Designing a minibinder against an archaeal nucleotidyltransferase domain protein

The target was a nucleotidyltransferase domain-containing protein from Archaea, possibly a single domain of it, with this sequence: MQIIRDTVINEARKEGVKVKDIILFGSRARGDYKEDSDWDLLIVVGSSPDRESVRRLQYRIYRALSRNRIYCDIIVVSEEYYVKYKNIVGTIAYYAHQEGKRVE

The starting design was a helical minibinder of 91 residues: MKEIENLLNPKKRKELEKLVFDIVKDSRKELKRRGLTEKEIKGFYGLVYDSMMQIKNSHGADAIDDNADLYKKGFKHALRRYAAKIKKARQ

The site on the target included a loop carrying I88, V89 and G90, helix residues Y81, Y85, I92 and Y95, and strand residues F25, I75 and V77. Every change in binding below, like every structure, was computed, not measured. Each trial edited the reference, meaning the best binder so far, and was compared with it.

Trial 1 made R81N in the binder's fourth helix. R81 lay against target Y95 and formed a salt bridge with E99, but also touched the like-charged R30. The variant was predicted to be about as able to bind, so the reference stayed. Asparagine kept only the Y95 contact, and losing an attraction and a repulsion together may have evened out.

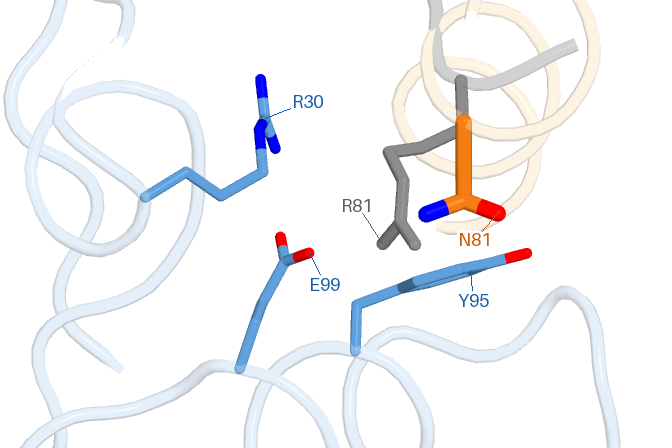
R81N beside target R30, Y95 and E99, with the old side chain gray, the new one orange and target residues blue. Throughout, dashed lines are the polar contacts of just the one model drawn; some don't hold up in repeat predictions, and the text doesn't count them.

Trial 2 combined S51L, Q54L and H77N. In the third helix, S51 hydrogen-bonded to the backbone of target V89 and Q54 rested on target I88. In the fourth, H77 met target F25, D40 and Y95. The model indicated greatly impaired binding. No reliable complex emerged. Leucine cannot make serine's hydrogen bond, but any of the edits could have been responsible.

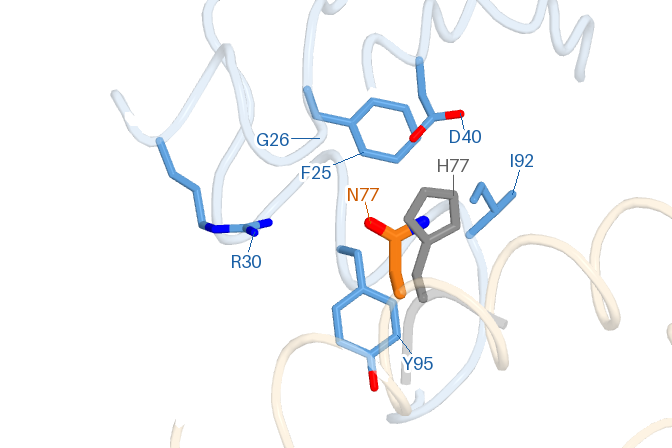
H77N among target F25, D40, I92 and Y95.

Trial 3 made S51N, D65R and L70V. Binder S51 bonded to target V89, D65 grazed target R51, and L70 sat on target V77 and Y81. When these edits entered the reference, predicted binding declined sharply. The binder could not be placed with confidence. Valine's shorter reach was one possible cause among several.

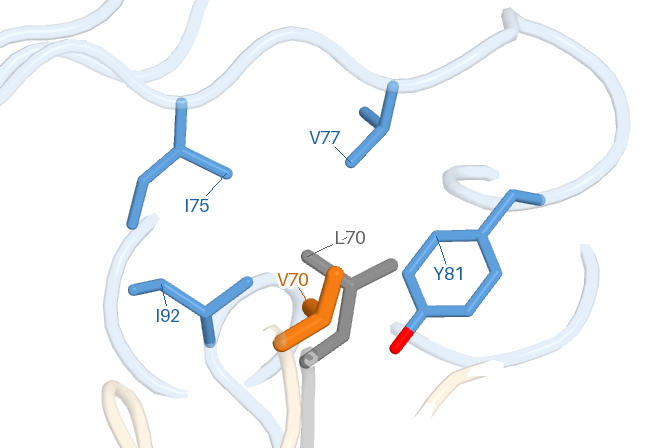
L70V with target I75, V77, Y81 and I92.

Trial 4 made D69E, at a fourth-helix residue that only brushed target R55. The variant was expected to bind about equally well and was not kept. The longer glutamate formed a salt bridge with R55, perhaps gaining little because water competes for surface charges.

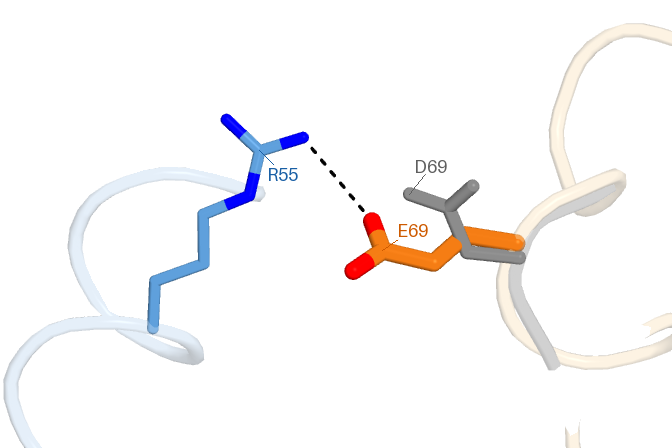
D69E next to target R55.

Trial 5 made A78E in the fourth helix, where alanine rested on target Y95. The model pointed to impaired binding. It gave no dependable arrangement of the pair, though a charge plausibly suited this largely nonpolar patch poorly.

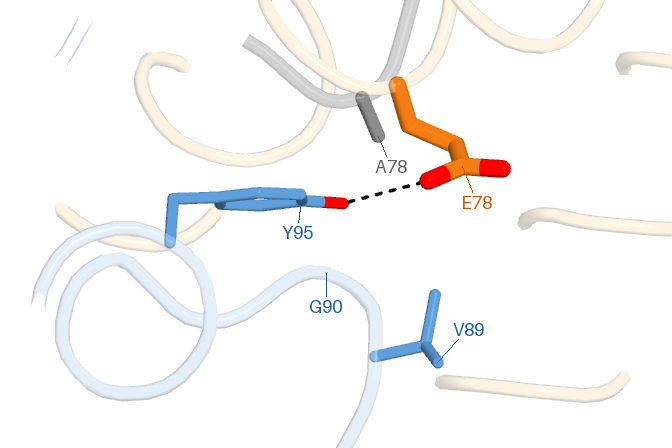
A78E with target V89, G90 and Y95.

Trial 6 made A78M, replacing the same alanine against target Y95. With this edit, predicted binding improved, and the variant became the reference. Methionine touched both V89 and Y95 on the target, while binder R81 stopped pressing on target R30. A longer, flexible, nonpolar side chain probably filled space that alanine had left open.

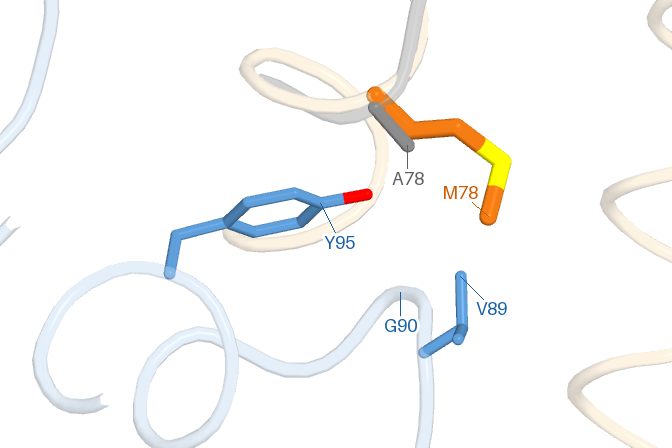
A78M with target V89, G90 and Y95.

Trial 7 combined H59D, Y71H and M78I. Binder H59 lay on target K84 and Y85, Y71 hydrogen-bonded to target Y85 and touched T91, and M78 spanned target V89 and Y95. The variant was predicted to be less able to bind. Aspartate kept K84 and hydrogen-bonded to Y85, histidine merely skimmed target Y81, and isoleucine met target G90 and Y95. Binder K73 also lost target I92. Giving up the tyrosine's contacts may have mattered, but no edit was isolated.

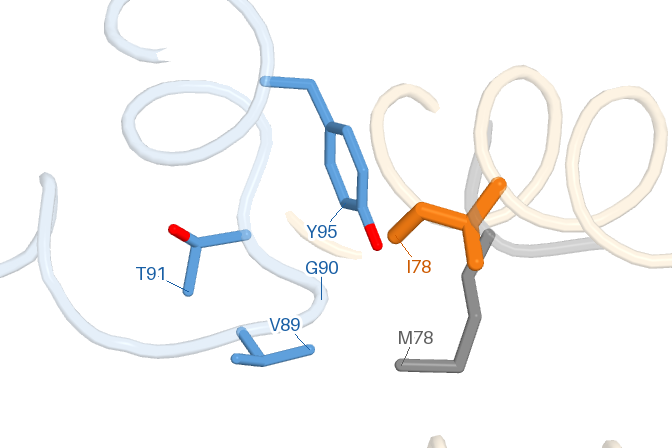
M78I near target V89, G90, T91 and Y95.

Trial 8 made H77Q, where histidine lay against target F25, D40 and Y95. The computed result was impaired binding. Glutamine kept F25 and Y95 but lost D40, suggesting that histidine's flat, polar ring fitted better between aromatic and acidic neighbors.

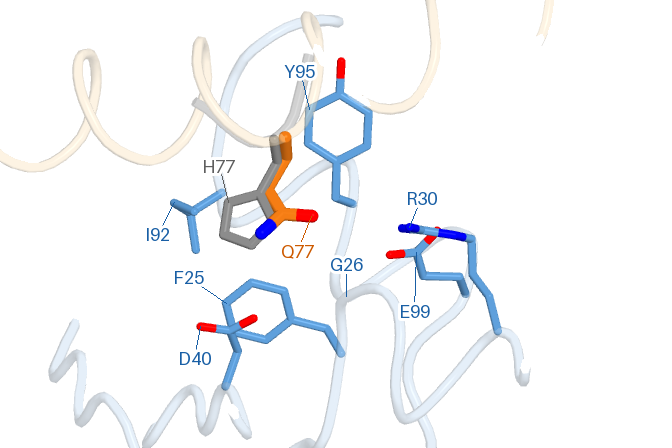
H77Q among target F25, D40, I92 and Y95.

Trial 9 made I55N, H77F and M78I. Binder I55 touched target I88, H77 met target F25, D40 and Y95, and M78 covered target V89 and Y95. Once these were introduced, modelled binding fell steeply. No trustworthy structure remained to explain it. Asparagine would offer less nonpolar surface, and phenylalanine lacks histidine's polar atoms, so either could have contributed.

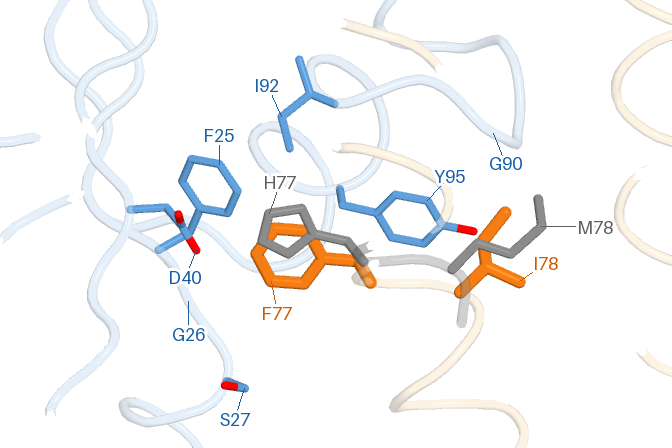
H77F and M78I with target F25, D40, G90 and Y95.

Trial 10 combined F75A, M78D and R81L. Binder F75 touched target G90 and shared a backbone hydrogen bond with it, M78 lay on target V89 and Y95, and R81 paired with target E99 beside Y95. The variant was expected to be far less able to bind. Its placement was uncertain. An acid at position 78 echoed A78E, although the accompanying edits may have shared the blame.

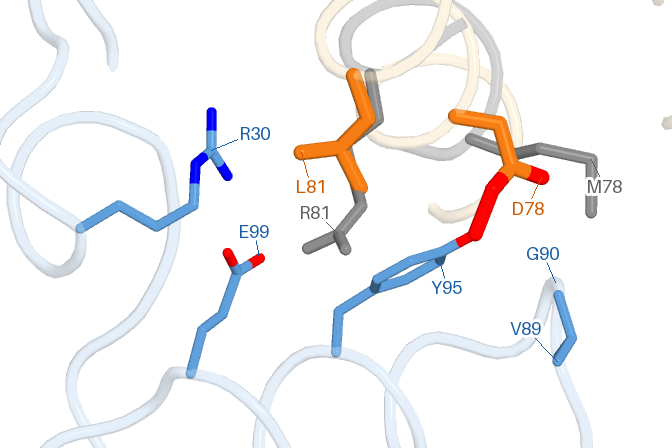
R81L and M78D with target R30, V89, Y95 and E99.

Trial 11 made I55M, L70K and R81N. Binder I55 contacted target I88, L70 contacted target V77 and Y81, and R81 contacted target Y95 and E99. The model returned impaired binding. Methionine shifted to target Y85, lysine added target I75 and I92, and asparagine hardly reached Y95. Binder Y71 gained target G90 but lost its bond to Y85. Putting lysine's charge among nonpolar residues may have cost more than the added contacts repaid.

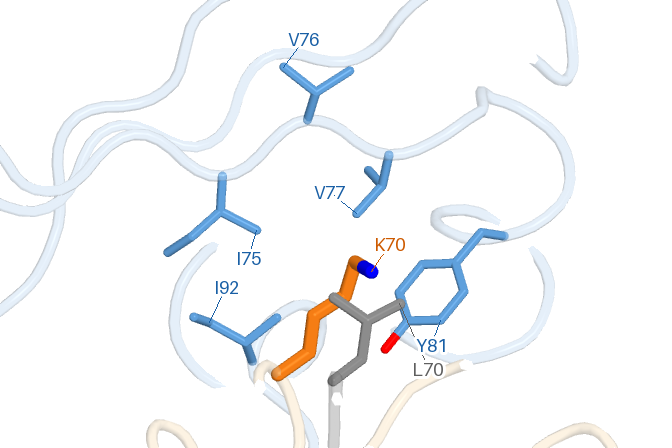
L70K with target I75, V77, Y81 and I92.

Trial 12 made D65V, at a fourth-helix position with no consistent target contact. When valine went in, predicted binding improved, and this became the reference. Valine had no steady partner either. Binder M78 gained target G90, F75 stopped leaning on that glycine, and Y71 lost its links to target Y85 and T91. These contacts did not explain the gain.

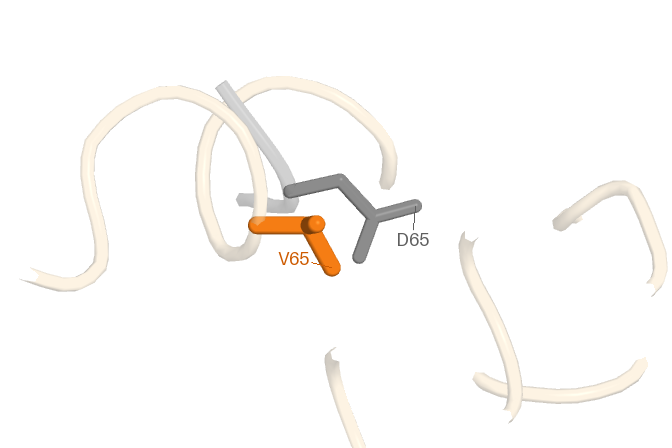
D65V, with no target residue near enough to draw.

Trial 13 made G74M in the fourth helix, where glycine lightly touched target G90, T91, I92 and Y95. The edit was predicted to leave the binder far less able to bind. No convincing complex formed in the model. The helix probably passed too close to the target here to accommodate a large side chain.

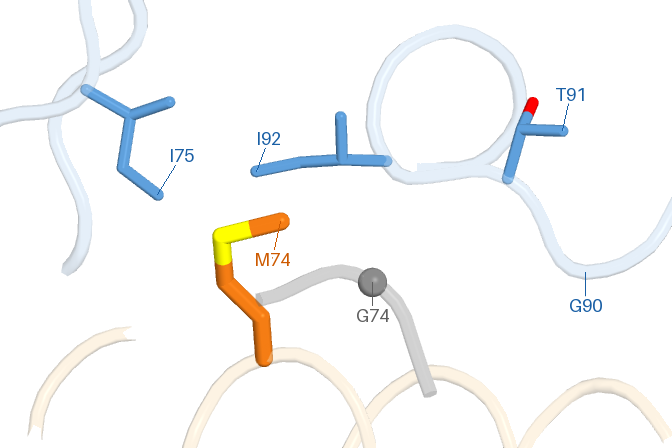
G74M with target I75, G90, T91 and I92.

Trial 14 combined S51R, K73M and F75I. Binder S51 bonded to the backbone of target V89, K73 rested on target I75, and F75 bonded through its backbone to target G90. The model showed severely impaired binding. The new contacts could not be established. As in trials 2 and 3, a larger residue had replaced S51, hinting at limited room, though that change was never tested alone.

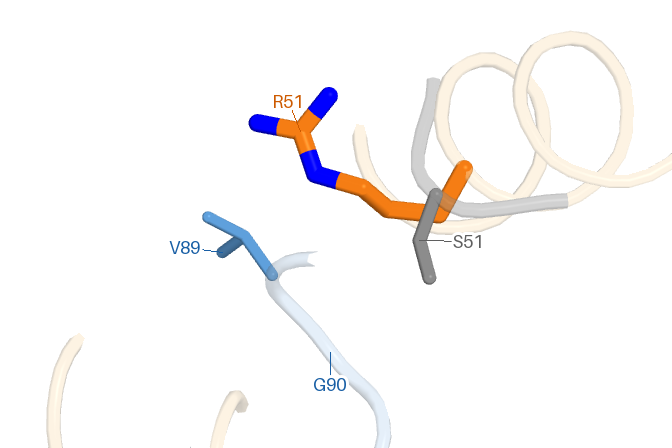
S51R beside target V89 and G90.

Trial 15 made S58E, K73L and F75S. In the third helix, S58 just reached target I88, while binder K73 touched target I75 and F75 held its backbone bond to target G90. With these edits, computed binding improved, and all three were carried forward. Glutamate settled against I88, leucine stayed on I75, serine only grazed G90, and binder H77 gained target I92. Leucine's nonpolar character or glutamate's reach may have helped, but the credit could not be divided.

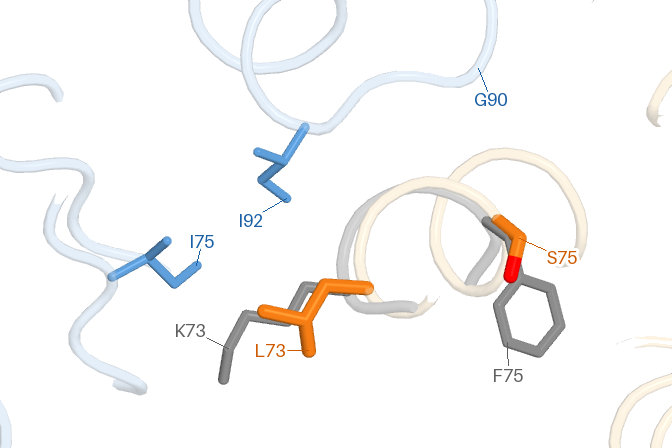
K73L and F75S with target I75, G90 and I92.

Trial 16 made M78L, where methionine lay on target G90 and Y95. The variant was expected to be about as able to bind, so methionine stayed. Leucine made the same contacts, and binder S75 gained a backbone hydrogen bond to G90. Either nonpolar side chain seemed to fill the space.

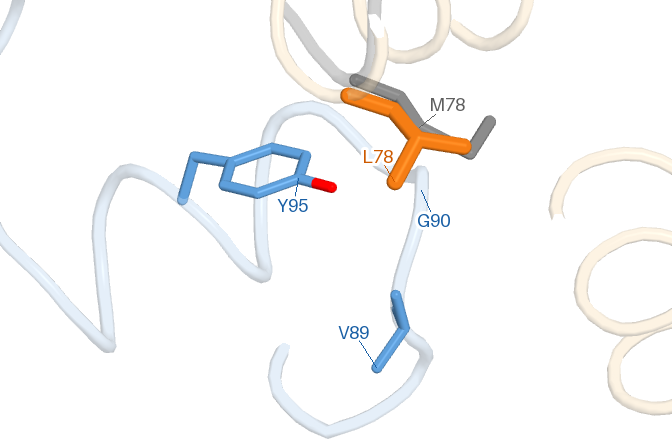
M78L with target V89, G90 and Y95.

The best design came from trial 15 and carried S58E, D65V, K73L, F75S and A78M. It had a confidently modelled interface and was predicted to bind far better than the start. Its sequence was: MKEIENLLNPKKRKELEKLVFDIVKDSRKELKRRGLTEKEIKGFYGLVYDSMMQIKNEHGADAIVDNADLYKLGSKHMLRRYAAKIKKARQ

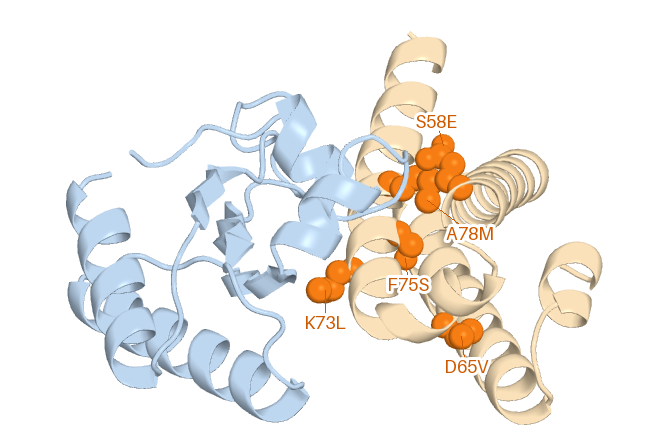
The final complex, with the target pale blue, the binder pale orange and side chains that differ from the start as orange spheres.

Overall, the predictions favored two binder helices laid closely along the target's I88 to G90 loop and its neighboring aromatic residues. On the third helix, Q54, I55 and E58 gathered around target I88, H59 met target K84 and Y85, and the small, polar S51 bonded to the backbone of target V89. On the fourth, the favored design put leucines at 70 and 73 against target V77, Y81 and I75, histidine at 77 against target F25, I92 and Y95, and methionine at 78 against Y95, with leucine serving about as well. Valine was preferred to aspartate at 65, for reasons unclear.

Binder R34, D69 and R81 formed salt bridges with target D36, R51 and E99, respectively, though single edits that added or removed a bridge changed little. The predictions argued against bulk at binder position 74, an acid at 78 and glutamine at 77. More tentatively, since the evidence came from combined edits, they also disfavored enlarging S51 and shortening or charging L70.